# Side-chain swaps in a nanobody against TmoT

## The starting design

The starting design is a nanobody modelled with all three of its binding loops, CDR1 to CDR3, against the response regulator TmoT from Burkholderiaceae. Structures and effects alike come from a prediction model's assessment of the interface, not from measurement.

Target: MDTSHIVSIVDDDDAVRLATASLVRSFGWDVNDFASAEAFLNSGRVDQTSFLISDIRMPGMSGIELHDCLLKQGHAPPTIFITAFPTAVLHAQTQAQGALALLEKPVDANVIAHWLTTALGSP

Starting nanobody: QVQLVESGGGLVQAGGSLRLSCAASESLSRFLRFGWFRQAPGPEREFVATIYIRVGITYYRNSVKGRFTISRDNAKNTVYLQMNNMKPEDTAVYYCAAGRRGSGTSVSAYTYWGQGTQVTVSS

Folding the sequences together gives this model.
């Protein structure tokens, strides 16, 4: 495939966000990273996003609220969520919203690569 | 050149059903997503439905949710729109569209377009 996909990463934890961005770039994908849901929404880059990786608990708008906002705008890109504290409620909530997966931190590099390949094919 | 060809339009009575087809000149997997749009006289082209080809995630305009279903057949390089319980306000020219990346619902978010097929719902 000759597509140039952009993966957007939203996470308020600078260390996790930058590590995730570096990892995704090492797989060959283009990345935009954002320290908040609001920064992503105000970036002018929402429509360019082919895949979203979002933390759930963030100051201000949560990852679930972000995804709901994107759904209300017509649709959201394929999305995975990450969290330090998965619960059955969160799994049900993210599944009901159509997210591909809810992953527990620290996230395995192979699991992230799997979902990107599943949704986007090859870089 | 990528070509998208819609078929299956026609006249249907209110409450009836119709299935539109969009035949693509390339494998569907060469695209991230397909969408259906429609245009009635006067209004601009409006989003109806989208499908992300690899993962099968679908999104719908609220006014058609529960009545319309977007689907694909990768072996036939064809995307479908099943329209049930049709209403006079569904009368429009329906367009198939495809994008290789991104997630927006605006007309500008889709690169490839069919020529359209007329759907008329009589009361």
């Amino acid at each position: 495939m000759d597509t140039s996909h952009i993966v957007s990463i939203v996470d308020d934890d600078d260390a996790v966000r930058l590590a995730t961005a570096s990892l995704v770039r090492s797989f060959g994908w283009d990345v935009n990273d954002f320290a908040s849901a609001e920064a992503f929404l105000n970036s002018g880059r929402v429509d360019q996003t082919s895949f979203l990786i979002s933390d759930i608990r963030m100051p201000g708008m949560s990852g679930i609220e972000l995804h709901d906002c994107l759904l209300k705008q017509g649709h959201a890109p394929p999305t995975i969520f990450i969290t330090a504290f998965p619960t059955a409620v969160l799994h049900a909530q993210t599944q009901a919203q159509g997210a591909l997966a809810l992953l527990e931190k620290p996230v395995d590099a192979n699991v992230i690569a799997h979902w990107l390949t599943t949704a986007l094919g090859s870089p | 050149q990528v070509q998208l060809v819609e078929s299956g339009g026609g006249l249907v009575q209110a409450g009836g059903s119709l299935r539109l087809s969009c035949a693509a000149s390339e494998s569907l997997s060469r695209f991230l997503r397909f969408g259906w749009f429609r245009q009635a006289p006067g209004p601009e082209r409006e989003f109806v439905a989208t499908i992300y080809i690899r993962v099968g995630i679908t999104y719908y305009r609220n006014s058609v949710k529960g009545r319309f279903t977007i689907s694909r057949d990768n072996a036939k390089n064809t995307v479908y729109l099943q329209m049930n319980n049709m209403k006079p306000e569904d009368t429009a020219v329906y367009y198939c569209a495809a994008g290789r990346r991104g997630s927006g619902t605006s007309v500008s978010a889709y690169t490839y377009w069919g020529q359209g097929t007329q759907v008329t719902v009589s009361s």

Numbering runs sequentially along each chain, without an antibody numbering scheme. In CDR1, L32 rests against target H5 and S50. In CDR2, Y52, R54, V55 and I57 cover target P78, L100 and the stretch from T118 to G121, while Y59 lies along target L71, H75 and A76. In CDR3, G102 and S103 hydrogen-bond to the target between V46 and S50, and T105 meets target G74 and H75.

Each mutant is made from the best design so far and compared with it. All swaps are in the nanobody.

## S103Y

The CDR3 swap S103Y ranks worse and is dropped. Serine hydrogen-bonds to the backbone of target V46 and T49, and its own backbone pairs with D47 and T49. Tyrosine keeps only the D47 bond and spreads over target V46, D47 and H75 to P77. New hydrogen bonds from nanobody Y52 and T105 apparently do not make up for losing a short hydroxyl side chain that reaches the target backbone.

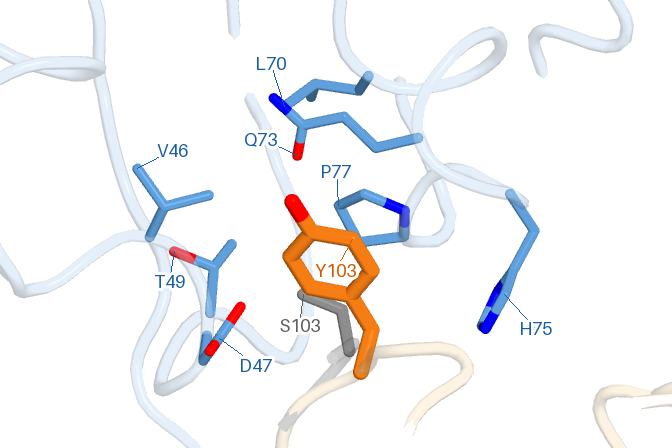
S103Y beside target V46, D47, T49, H75 and P77, with the old side chain gray, the new one orange and target residues blue. Only one of the repeated predictions is pictured each time, with dashes for its possible hydrogen bonds; the discussion ignores those that don't recur across predictions.

## R30H + V55H

R30H in CDR1 with V55H in CDR2 gives a large predicted loss. Neither residue at position 30 makes lasting contact with the target. V55 sits against target L100, T118 and A119; histidine trades T118 for P78, and nanobody I57 loses both P78 and L100. A larger, polar ring may disturb this mostly nonpolar patch, though the swaps are not tested separately.

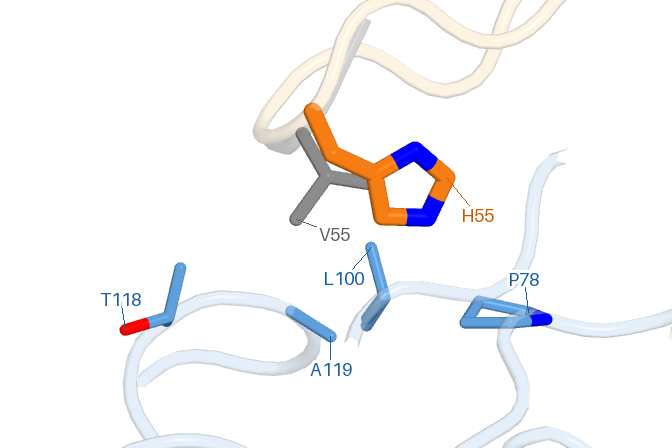
V55H with target P78, L100, T118 and A119.

## Y52I

The calculation strongly disfavors Y52I in CDR2. Isoleucine still touches target P78, as tyrosine does, although nanobody I57 loses that contact. So small a change in contacts hardly explains the size of the effect. Aromatic rings stack well on proline, and a branched side chain may be a poor substitute.

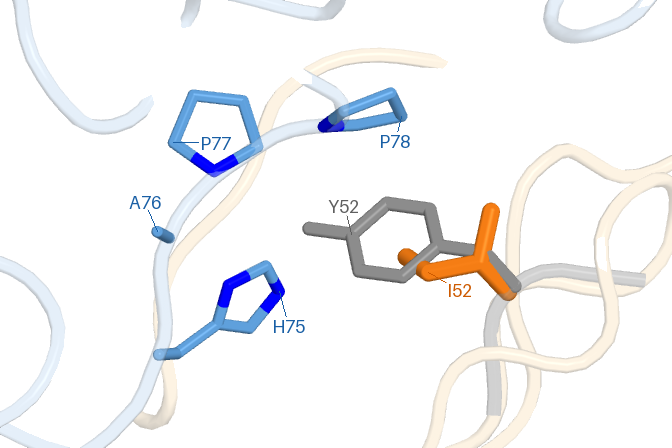
Y52I with target H75, A76, P77 and P78.

## T105I + T111K

With T105I + T111K, both in CDR3, the mutant ranks better and becomes the best design so far. Threonine 105 touches target G74 and H75, whereas isoleucine offers a larger nonpolar surface to H75 alone. Position 111 has no persistent target contact before or after. Elsewhere, nanobody G104 gains a backbone hydrogen bond with target D47, and R54 reaches target T118. The benefit cannot be assigned to either swap alone, and both are carried forward.

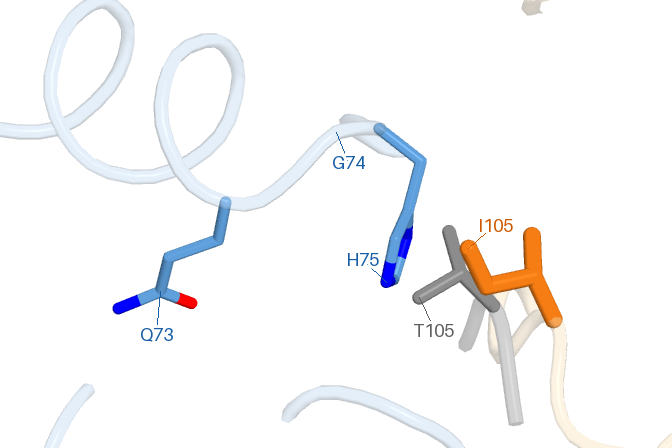
T105I with target Q73, G74 and H75.

## Y59R + G102S

Combining Y59R in CDR2 with G102S in CDR3 makes a much poorer predicted binder. Arginine keeps tyrosine's contact with target L71 and its hydrogen bond to the A76 backbone, but loses H75. Serine gives up glycine's backbone bond to target S50 and only grazes D47 to T49, while the backbone of nanobody R101 takes over the S50 bond. Either the missing ring or the shifted loop could be responsible.

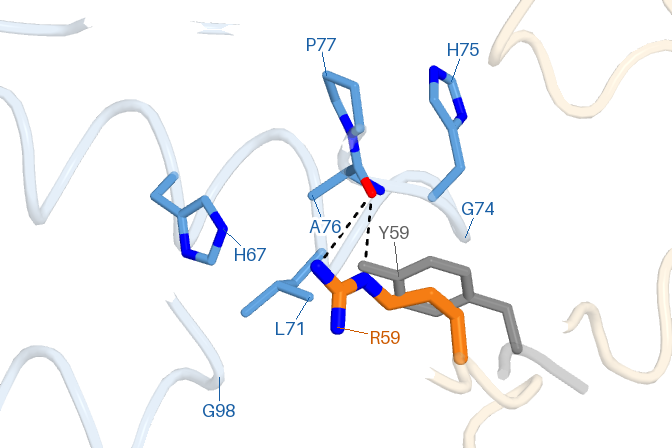
Y59R with target L71, G74, H75 and A76.

## R101F

R101F in CDR3 brings a predicted gain. Arginine forms a salt bridge with target D2, whereas phenylalanine lies along D2, T3, S4 and H5. Exposed salt bridges often contribute little because water competes for both charges, so a ring covering this N-terminal stretch plausibly offers more. F101 joins I105 and K111 in the best design so far.

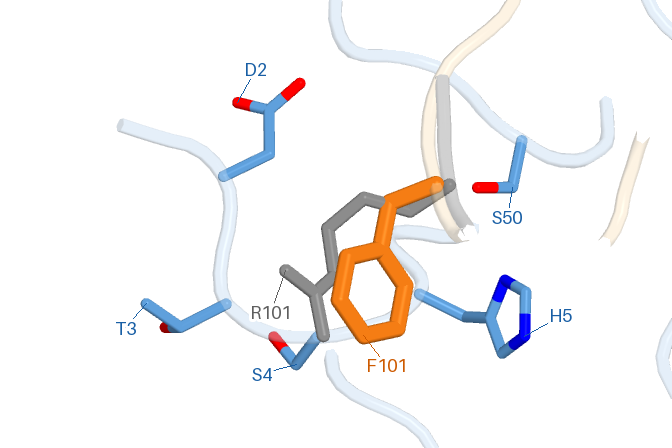
R101F with target D2, T3, S4 and H5.

## L32V + R100Q

The mutant carrying L32V in CDR1 and R100Q in CDR3 ranks far worse. Leucine reaches target H5 and S50, but the shorter valine touches L120 instead, and nanobody R54 loses target L120 and G121. Position 100 only brushes target H5 with either side chain. The contacts point toward lost reach at position 32, although R100Q may contribute.

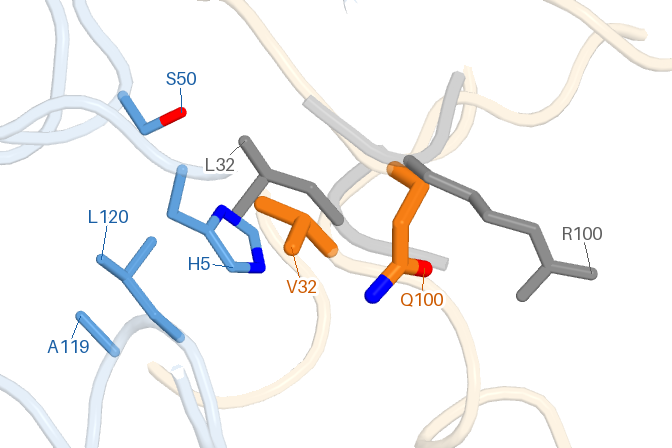
L32V + R100Q with target H5, S50, A119 and L120.

## Y59K

On its own, Y59K in CDR2 causes a large predicted loss. Tyrosine's packing against target L71, H75 and A76 disappears, and its hydrogen bond to the A76 backbone gives way to one with the L71 backbone. Nanobody I105 also slips from target H75 to G74. A flexible, charged chain seems unable to replace the ring's broad surface.

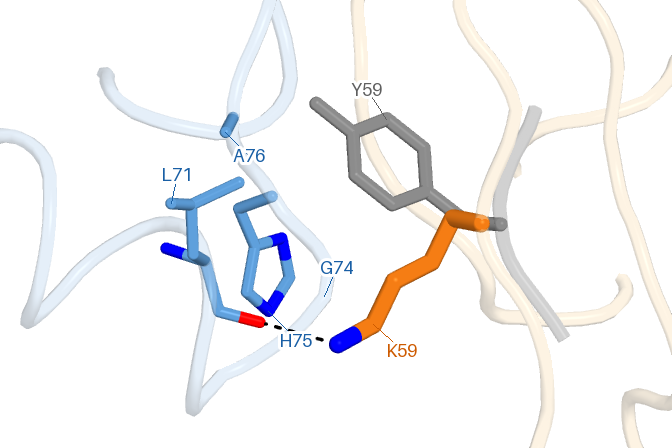
Y59K with target L71, G74, H75 and A76.

## F101Y

F101Y in CDR3 leaves the ranking essentially unchanged, so phenylalanine stays. Both rings cover target D2 through H5. The added hydroxyl finds no hydrogen-bond partner on the target, which suggests that the shared ring is what matters.

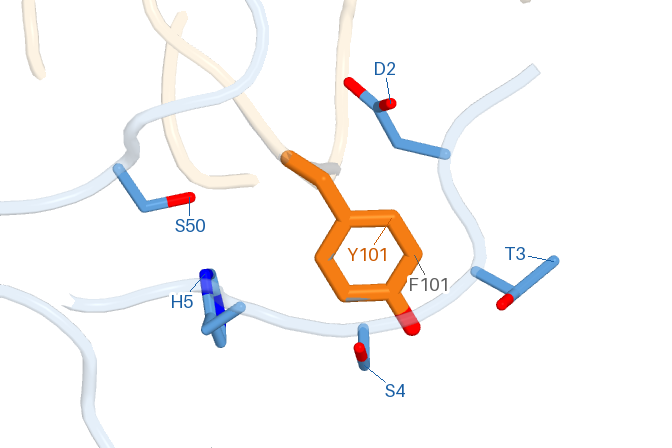
F101Y with target D2, T3, S4 and H5.

## F101V + G104A

The CDR3 pair F101V + G104A is heavily disfavored by the calculation. Valine retains target S4 and H5 but no longer reaches D2 or T3. Alanine keeps glycine's backbone bond with target D47 and adds packing there. Reduced coverage at position 101 is a plausible cause, but a methyl group at 104 could also strain the loop.

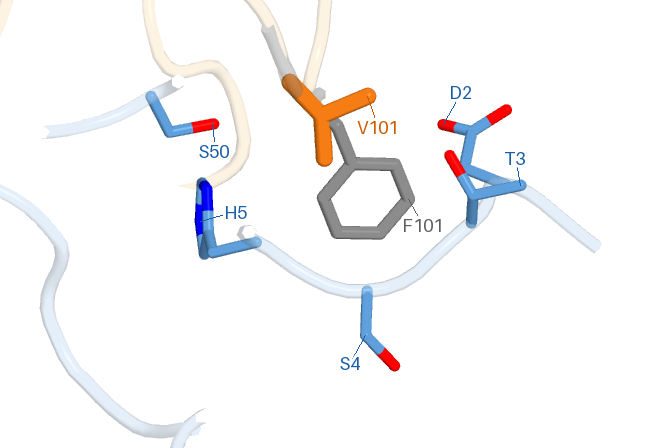
F101V with target D2, T3, S4 and H5.

## G102E + I105V

Together, G102E and I105V in CDR3 rank far worse. Beforehand, G102 bonds through its backbone to target S50, and I105 rests on target H75. The mutant cannot be placed reliably on the target, so its contacts are unknown. Glutamate would bring bulk and negative charge near target D2 and D47, and valine would offer H75 less surface, but both explanations are conjecture.

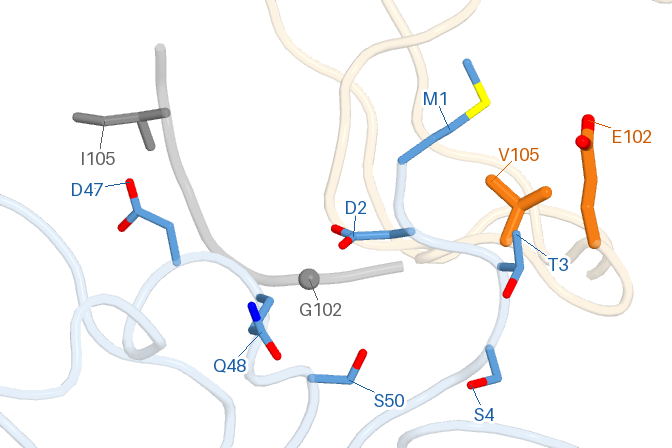
G102E + I105V laid onto the earlier design's pose, with target D2, D47, Q48 and S50.

## S103G + I105Y

S103G + I105Y, also in CDR3, yields a poorer predicted binder. Of serine's hydrogen bonds to target V46, D47, T49 and H75, glycine keeps only the one to D47. Tyrosine leaves isoleucine's partner H75 for target Q73 and G74, bonding to the Q73 backbone. Nanobody G104 also loses its bond with target D47. The thinner network fits the result of S103Y, though the two swaps here cannot be disentangled.

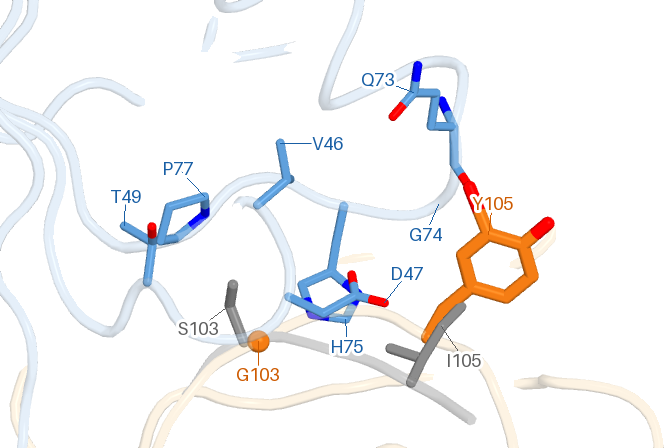
S103G + I105Y with target V46, D47, T49, Q73, G74 and H75.

## G102L

The calculation disfavors G102L in CDR3. Leucine gains contact with target D2, D47 and Q48, but glycine's backbone bond to S50 passes to nanobody F101. Backbone bonds from S103 to target T49 and from G104 to target D47 are lost. A side chain here seems to push the loop out of its close fit, consistent with the mutants containing G102S and G102E.

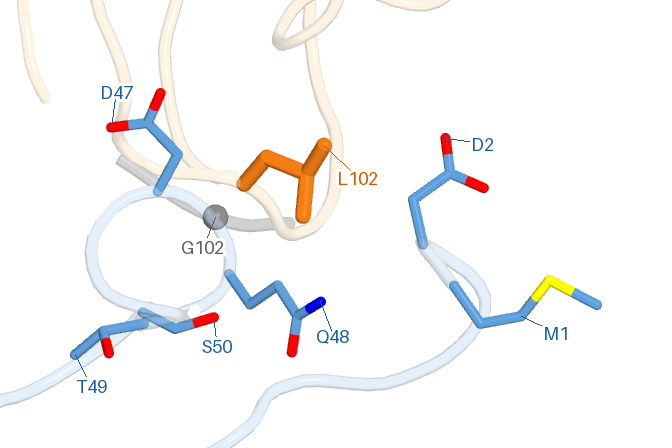
G102L with target D2, D47, Q48, T49 and S50.

## Y59I

A predicted loss follows Y59I in CDR2. Isoleucine touches target G74 and A76, but lacks tyrosine's contacts with L71 and H75 and its hydrogen bond to A76. Nanobody S103 and I105 lose target H75 as well. Nonpolar character alone appears insufficient: like arginine and lysine, isoleucine fails to reproduce tyrosine's combination of packing and hydrogen bonding.

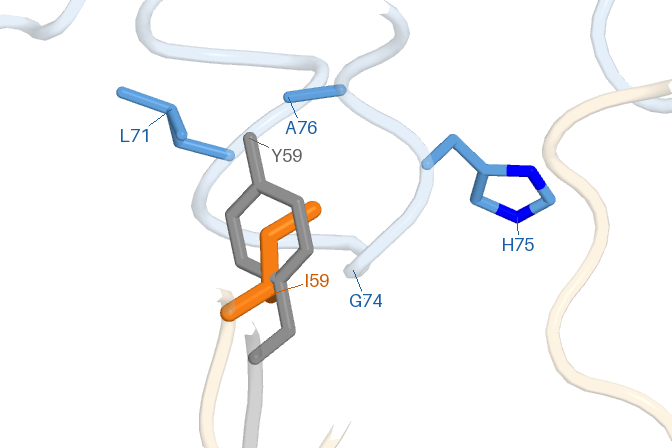
Y59I with target L71, G74, H75 and A76.

## R54Y

R54Y in CDR2 ranks worse. Arginine runs along target T118 to G121, at the end of a helix, while tyrosine keeps A119 to G121 but misses T118. Nanobody I57 also loses target P78. A long, flexible chain may follow this surface better than a rigid ring, and positive charge generally suits a helix's C-terminal end.

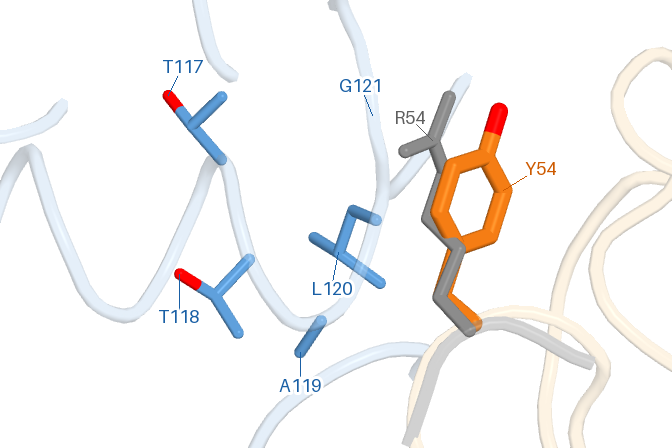
R54Y with target T118, A119, L120 and G121.

## The resulting design

The best design overall is R101F + T105I + T111K. It ranks far better than the start, and its interface is predicted with confidence.

Final nanobody: QVQLVESGGGLVQAGGSLRLSCAASESLSRFLRFGWFRQAPGPEREFVATIYIRVGITYYRNSVKGRFTISRDNAKNTVYLQMNNMKPEDTAVYYCAAGRFGSGISVSAYKYWGQGTQVTVSS

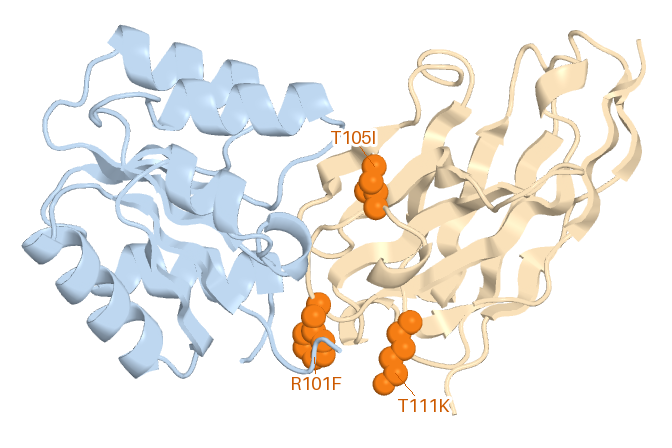
The whole final complex, with the target pale blue, the nanobody pale orange and the side chains changed from the start as orange spheres.

## What TmoT wants from a binder

The predictions favor an aromatic ring at nanobody position 101, either phenylalanine or tyrosine, over target D2 to H5. Next to it they favor the small residues G102, S103 and G104, which hydrogen-bond along target V46 to S50, largely through backbone atoms. In CDR2 they favor Y52 against target P78, Y59 across target L71, H75 and A76, and R54 along target T118 to G121.

The favored design also has nonpolar L32 at target H5 and S50, V55 at target L100, and I105 at target H75, though these positions were changed only in paired swaps. Nonpolar I57, on target P78, was never varied.

The calculations argue against bulk at positions 102 and 103, trading Y52 for a branched chain, and replacing Y59 with a charged or branched one. Added surface appears useful here when it leaves CDR3's hydrogen bonds to the target intact.